# Mutations in a minibinder designed against a prophage PssSM-02 protein

The target was a protein, or possibly one domain of a protein, from the Pseudomonas prophage PssSM-02.

Target sequence: MSKPTDTSEFLNELNGGAFASQIGHALSEVAAGVVDHGKAGKVVITLDFSQIGESSQVKIKHKLEYKVPTKRGTRSENTTLDTPMHVGSGGNITLFAEKHDQLFTRDDAPIPRRD

The starting design was a helical minibinder of 70 residues.

Starting sequence: SDAEDAELQRFADRFERSAEHYERNPEELTELAYESLRNQLKSYEELARQYGRERMYEEFAELARRRLGQ

The two are predicted to dock like this:
Amino acid sequence: MSKPTDTSEFLNELNGGAFASQIGHALSEVAAGVVDHGKAGKVVITLDFSQIGESSQVKIKHKLEYKVPTKRGTRSENTTLDTPMHVGSGGNITLFAEKHDQLFTRDDAPIPRRD
Amino acid sequence: SDAEDAELQRFADRFERSAEHYERNPEELTELAYESLRNQLKSYEELARQYGRERMYEEFAELARRRLGQ
Repeated sequence: MSKPTDTSEFLNELNGGAFASQIGHALSEVAAGVVDHGKAGKVVITLDFSQIGESSQVKIKHKLEYKVPTKRGTRSENTTLDTPMHVGSGGNITLFAEKHDQLFTRDDAPIPRRD
Repeated sequence: SDAEDAELQRFADRFERSAEHYERNPEELTELAYESLRNQLKSYEELARQYGRERMYEEFAELARRRLGQ
């Protein structure tokens, strides 16, 4: 049974980790705005998947939208970028293609005995 | 802060992993992959500036631009 995509690893591979960093920033800004002004805020993360040609790759359009309460109303921010990624067995998503090298690992126990 | 420096280092490490991969597998460096790397570098620059680490970024950015052919 294939393992599901590692969420943390996946998020950190979108735009080299900047997307994950921006999410953290947005969460803090919104939380602080809510507490400071007693008004609701919002963070929305959108991931749109589309196939790249006829390949086993997907283009992931990742969007971060957030609304921060302010004294006069709400400040809104929005970012959108694309990251191409590979889809492997069981729908596992990776930044680079899987090599399928697991078929040979158990037959050749190449662990050095010495050195 | 130490946390900010660690974040910048992780960002640089991820970029270098990608650059090394495409140097070994140049056929995978499509226009979309190249654009994604450019966006990563731009975001790193912005983060380094936000953290007051422009000097640290300058050496990395020069090397990175050369690897991207910029």

The site spanned helix, strand and loop segments of the target. Initially, the binder's first helix lay along target N12, G16, A18, S21 and F96, while its second helix met target N15, G16, I52, K59, L81 and P84. All structures were computed, and each effect came from comparing predicted interfaces, with nothing measured. Every step mutated the binder, starting from the running best.

## Step 1: Y22->D and L32->Q

With Y22->D and L32->Q, the design was expected to be a weaker binder than the start. Binder Y22, in the first helix, had rested against target F96, whereas aspartate found no lasting partner. In the second helix, L32 had reached target I52, K59 and P84, but glutamine kept only P84. The binder also changed position. Polar side chains probably suited these largely nonpolar contacts poorly, and the starting design was retained.

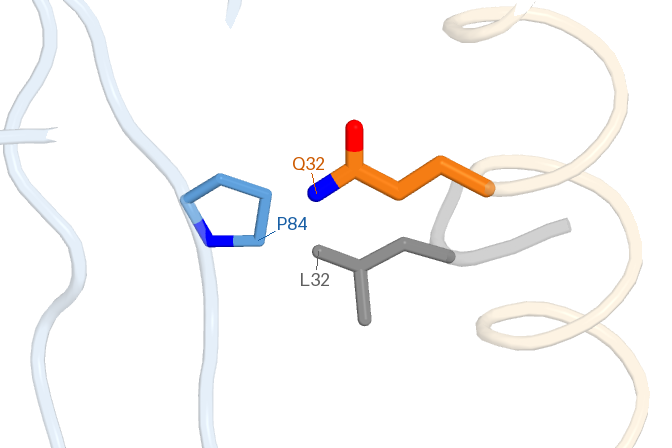
L32->Q near target P84, with the old binder laid onto the new pose, the old side chain in gray, the new one in orange and target residues in blue. In every panel, a dashed line is a polar contact in that particular model; the text follows the consensus of the predictions, so the two can differ.

## Step 2: F11->I

F11->I gave what was expected to be a stronger binder, and it became the running best. Phenylalanine in the first helix had touched target G16 and A18, while isoleucine touched only A18. Nearby, binder E7 gained a hydrogen bond to target H25, and binder R14 formed salt bridges with target E9 and E13. The less bulky hydrophobic side chain may have let the helix settle more favorably.

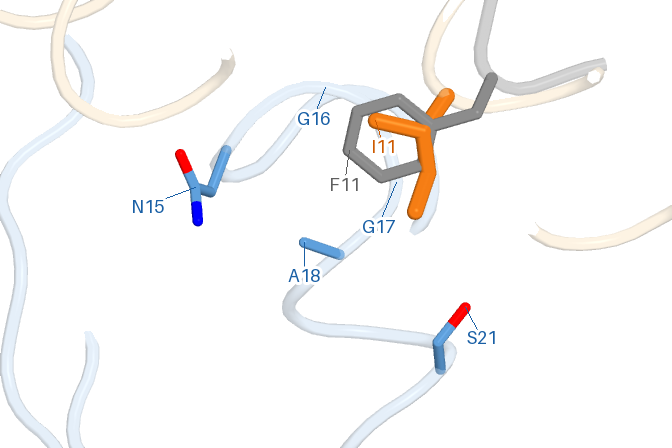
F11->I beside target N15, G16, G17, A18 and S21.

## Step 3: S18->V and S43->T

The pair S18->V and S43->T was expected to make a weaker binder and was dropped. Valine in the first helix touched target F96, as serine had. Threonine in the second helix preserved the hydrogen bond to target N15 and added contact with A18, but binder R14 lost its salt bridge to target E9. Either branched side chain might have disturbed the fit.

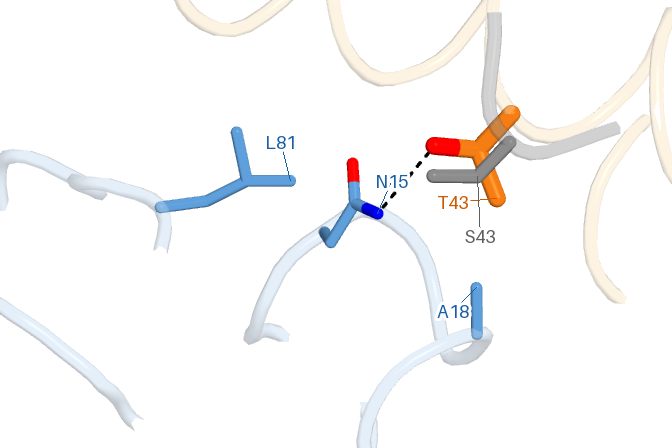
S43->T with target N15, A18 and L81.

## Step 4: R14->E and Q40->N

A weaker binder was expected from R14->E with Q40->N, so neither was kept. Binder R14 had paired with target E9 and E13 and hydrogen-bonded to the backbone of N12. Glutamate, which would tend to repel those acids and cannot donate that bond, retained only contact with target G16. In the second helix, N40 added a hydrogen bond to the target N15 backbone but lost G16. The charge reversal was a plausible cause, though it was not isolated.

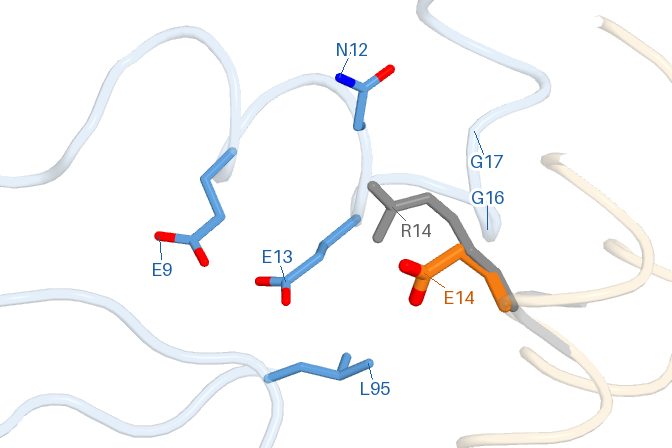
R14->E among target E9, N12, E13, G16, G17 and L95.

## Step 5: E7->S, H21->F, L32->K and S43->M

Together, E7->S, H21->F, L32->K and S43->M were expected to yield a far weaker binder and were discarded. The variant could not be placed reliably on the target, so its contacts were unknown. Previously, binder E7 had hydrogen-bonded to target S21 and H25, and binder S43 to target N15. Binder H21 had touched target F96, and binder L32 the patch around I52. No single mutation could be blamed.

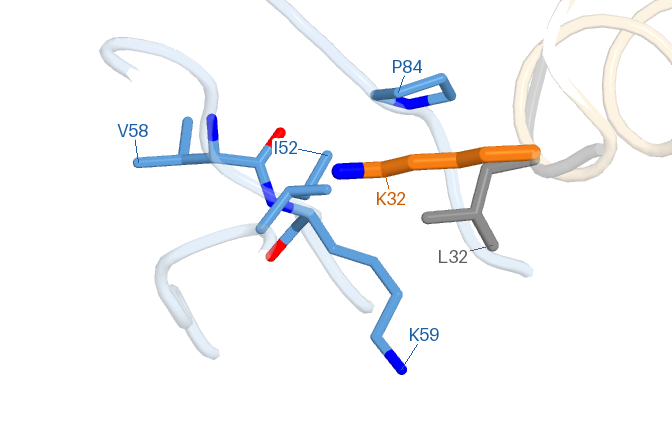
L32->K near target I52, V58, K59 and P84, with the variant laid onto the earlier design's pose.

## Step 6: R17->E and A33->V

After R17->E and A33->V, the design was expected to bind about as well as the running best, which stayed in place. In the first helix, position 17 exchanged a salt bridge to target E13 for contact with F96, and binder R14 lost its bridges to target E9 and E13. Valine in the second helix only grazed target P84, like alanine before it. The contacts did not explain why these losses cost so little.

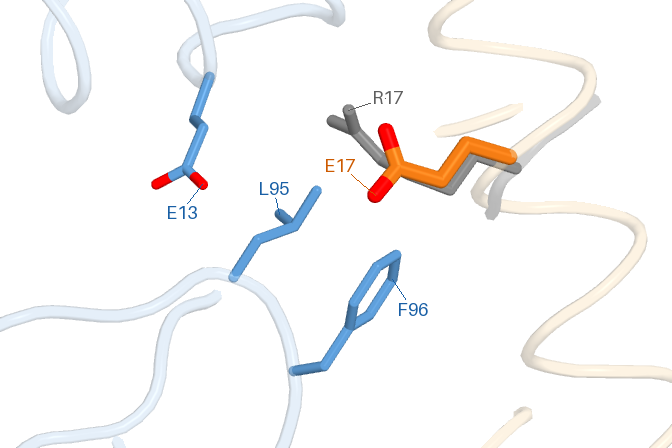
R17->E with target E13, L95 and F96.

## Step 7: I11->L, Q40->R, S43->K and Y51->W

The variant carrying I11->L, Q40->R, S43->K and Y51->W was expected to be a far weaker binder and was set aside. Binder L11 touched target G17 as well as A18, but the binder moved. Positions 40 and 43 lost their hydrogen bonds to target N15, and position 51, further along the second helix, lost its bond to target H25. Long, charged side chains may have been hard to accommodate around N15.

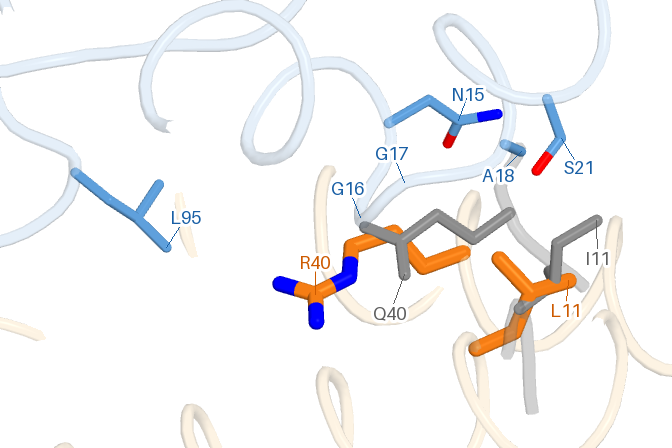
I11->L and Q40->R beside target N15, G16, G17, A18, S21 and L95.

## Step 8: A33->V

On its own, A33->V was expected to produce a stronger binder, and it joined F11->I in the running best. Valine still only brushed target P84, although binder R17 now lay against target F96. The contacts at position 33 did not account for the gain. Comparison with step 6 suggested that R17->E had cancelled the benefit there.

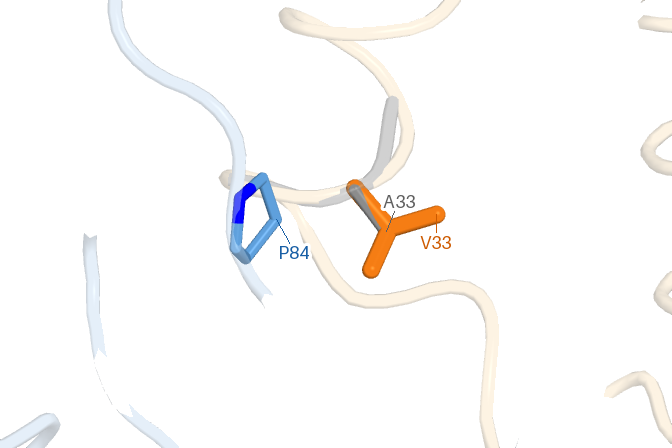
A33->V near target P84.

## Step 9: S18->H and V33->G

S18->H combined with V33->G left the design expected to be a weaker binder, and both were rejected. Histidine reached target L95 in addition to F96, but binder Y22 lost F96, possibly through crowding. Binder L32 picked up target K59, and glycine remained at the fringe of target P84. Glycine tends to destabilize helices, which may also have contributed.

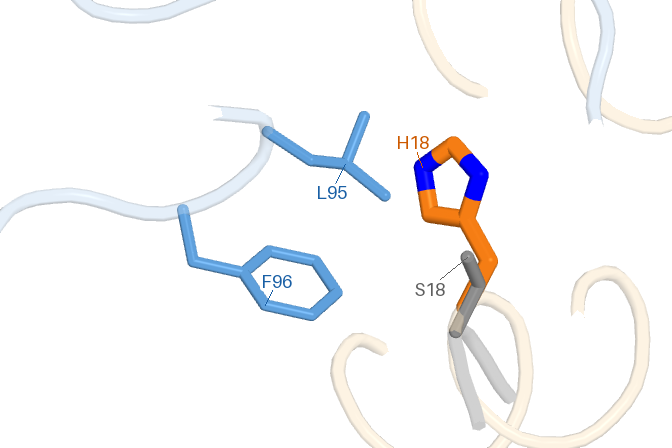
S18->H with target L95 and F96.

## Step 10: I11->E

I11->E was expected to give a weaker binder, so isoleucine stayed. Glutamate still touched target A18. Binder R14 gained a hydrogen bond to the target N12 backbone but lost its salt bridge to E13, and binder N25 lost a hydrogen bond to target K99. A carboxylate was probably a poor match for the methyl group of alanine.

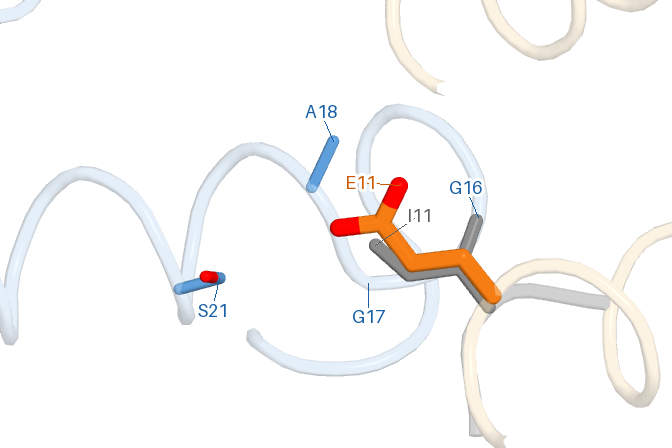
I11->E beside target G16, G17, A18 and S21.

## Step 11: I11->V

The mutation I11->V was expected to make a weaker binder and was not adopted. Valine touched target G17 in place of A18, and the bond between binder N25 and target K99 disappeared. Since valine is also hydrophobic and branched, the result suggested that isoleucine's extra length mattered.

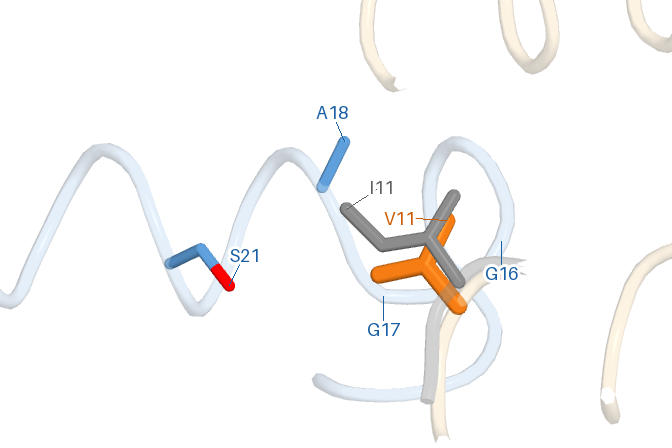
I11->V beside target G16, G17, A18 and S21.

## Step 12: Q40->I and Q50->L

With Q40->I and Q50->L, the design was expected to be a stronger binder, and both were carried forward. Isoleucine maintained the contacts with target N15 and G16, including a hydrogen bond to N15 through the binder backbone, which needed no polar side chain. Binder Q50 had lacked a regular partner, whereas leucine lay against target H25. Greater nonpolar burial along the second helix probably helped, though the contributions could not be separated.

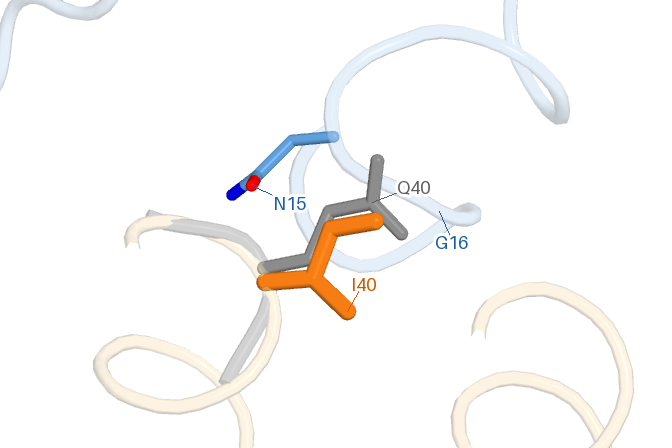
Q40->I near target N15 and G16, with the old binder laid onto the new pose.

## Step 13: E7->D, R17->S, I40->Q and S43->A

A far weaker binder was expected from E7->D, R17->S, I40->Q and S43->A, and the running best was unchanged. Binder D7 kept the hydrogen bond to target S21 but fitted against it less closely. Position 17 remained marginal to target F96, and position 40 retained its contacts. Alanine at 43, lacking a hydroxyl, lost the hydrogen bond to target N15. This was the clearest local loss, although the other mutations may have shared the cost.

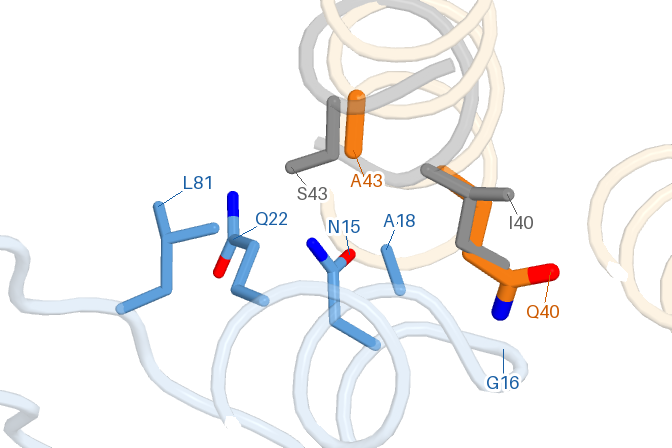
I40->Q and S43->A with target N15, G16, A18, Q22 and L81.

## Step 14: E4->S, R14->N, E31->D and L41->I

The combination of E4->S, R14->N, E31->D and L41->I was expected to be a stronger binder and became the running best. Binder positions 4, 31 and 41 had no persistent target partner before or after. R14 had hydrogen-bonded to the target N12 backbone, and asparagine added bonds to the N12 side chain and the G16 backbone.

The backbone hydrogen bond to target N15 passed from binder I40 to N39, and binder L47 gained contact with target S21 as binder E7 loosened there. Asparagine's short amide appeared well matched to the exposed target backbone, but this step did not isolate its effect.

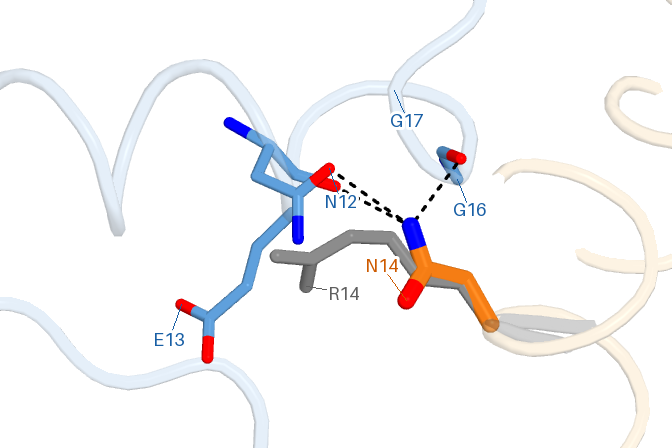
R14->N among target N12, E13, G16 and G17.

## Step 15: I11->A and S43->H

I11->A with S43->H was expected to give a far weaker binder and was abandoned. No trustworthy placement emerged for this variant. Binder I11 had by now covered target G16, G17 and A18, and binder S43 had hydrogen-bonded to target N15. Alanine may have left a gap, or histidine may have been too bulky.

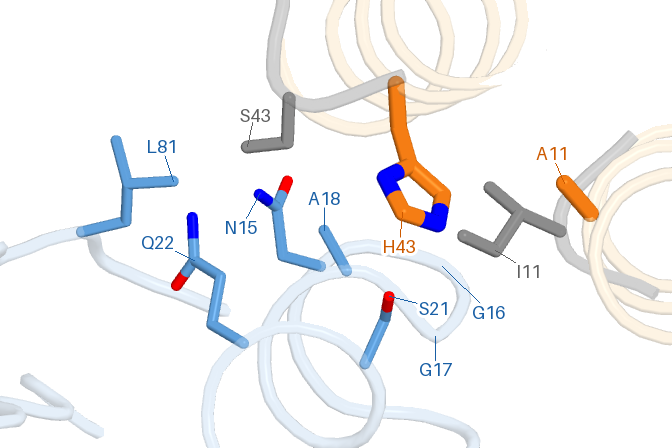
S43->H and I11->A near target N15, G16, G17, A18, S21, Q22 and L81.

## Step 16: L47->A

After L47->A, a weaker binder was expected, and leucine was retained. From the second helix it had spanned target A18, S21 and Q22, none of which alanine held. Binder I11 also lost target G16 and G17, and binder L50 lost target H25. Leucine thus seemed to support its neighbors' fit as well as filling space itself.

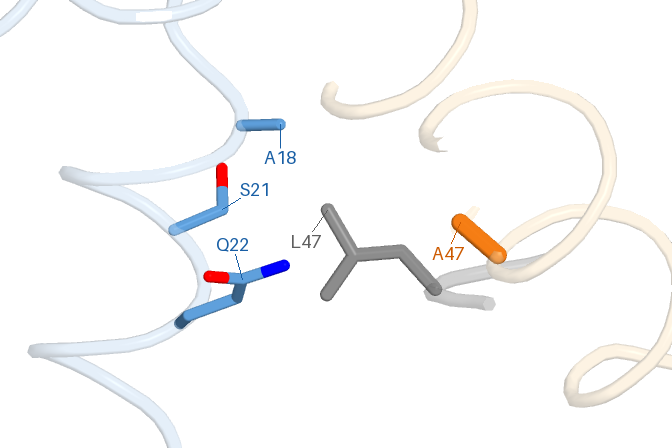
L47->A with target A18, S21 and Q22.

## Step 17: N14->V

The single mutation N14->V was expected to make a far weaker binder and was discarded. Valine still touched target G16, but its side chain could not reproduce the hydrogen bonds to N12 and G16. Binder N39 lost its bond to target N15, and binder L47 lost target Q22. A new salt bridge from binder R17 to target E13 did not compensate. Hydrogen bonding therefore appeared central at position 14.

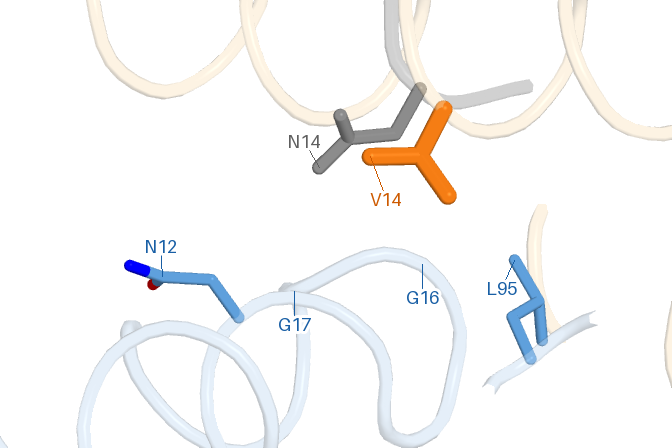
N14->V among target N12, G16, G17 and L95.

## Step 18: S18->M, H21->F, E28->V and S36->D

Introducing S18->M, H21->F, E28->V and S36->D was expected to yield a weaker binder, and none was kept. Binder M18 added target L95 to its contact with F96, while F21 stayed against target F96 and D36 against target P84. Valine in the loop between the helices lost the salt bridge from binder E28 to target K99. Binder I11 also lost target G16, and binder L32 lost target K59. The missing charge pair, or an acid beside proline, could have contributed.

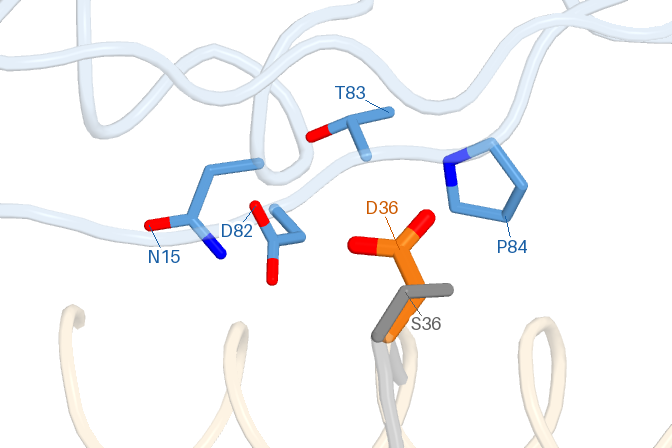
S36->D near target N15, D82, T83 and P84.

## The resulting design

The best design overall came from step 14 and carried E4->S, F11->I, R14->N, E31->D, A33->V, Q40->I, L41->I and Q50->L. It was expected to be a far stronger binder than the start, and its interface was predicted with confidence.

Final sequence: SDASDAELQRIADNFERSAEHYERNPEELTDLVYESLRNIIKSYEELARLYGRERMYEEFAELARRRLGQ

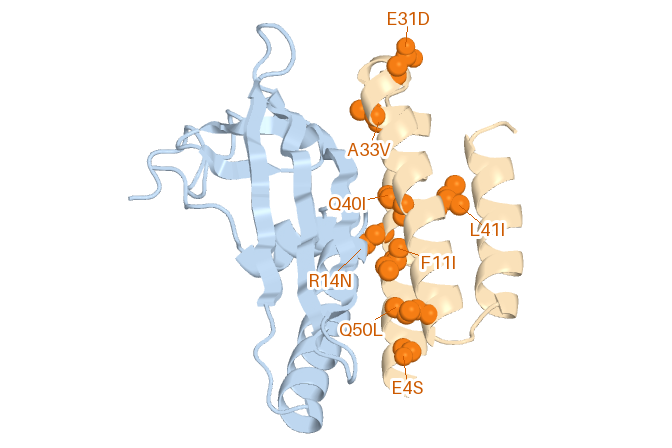
The whole final complex, with the target in pale blue, the binder in pale orange and side chains that differ from the start as orange spheres.

## What the predictions favored

The clearest preferences lay along the target stretch from N12 to H25. At binder position 11, isoleucine was favored over phenylalanine, valine or glutamate for covering target G16 to A18. Position 14 favored a hydrogen-bond donor, with asparagine engaging target N12 and G16, and leucine at 47 was preferred to alanine against target A18, S21 and Q22. Valine also improved on alanine at 33, for reasons the contacts left unclear.

Other preferences rested on combined mutations and were less certain. The predictions favored nonpolar I40 and L50 against target N15, G16 and H25, and a small hydroxyl at 43 for target N15, since every variant replacing S43 fared worse. They also supported keeping binder S18, H21 and Y22 around target F96, binder L32 against target I52, K59 and P84, and binder E28 opposite target K99.

The changes to avoid, by these predictions, were shortening the hydrophobic side chains at 11 and 47, putting a charge at 11, and removing hydrogen-bond donors at 14. Bulky side chains at 43 and polar ones at 32 were probably also unfavorable.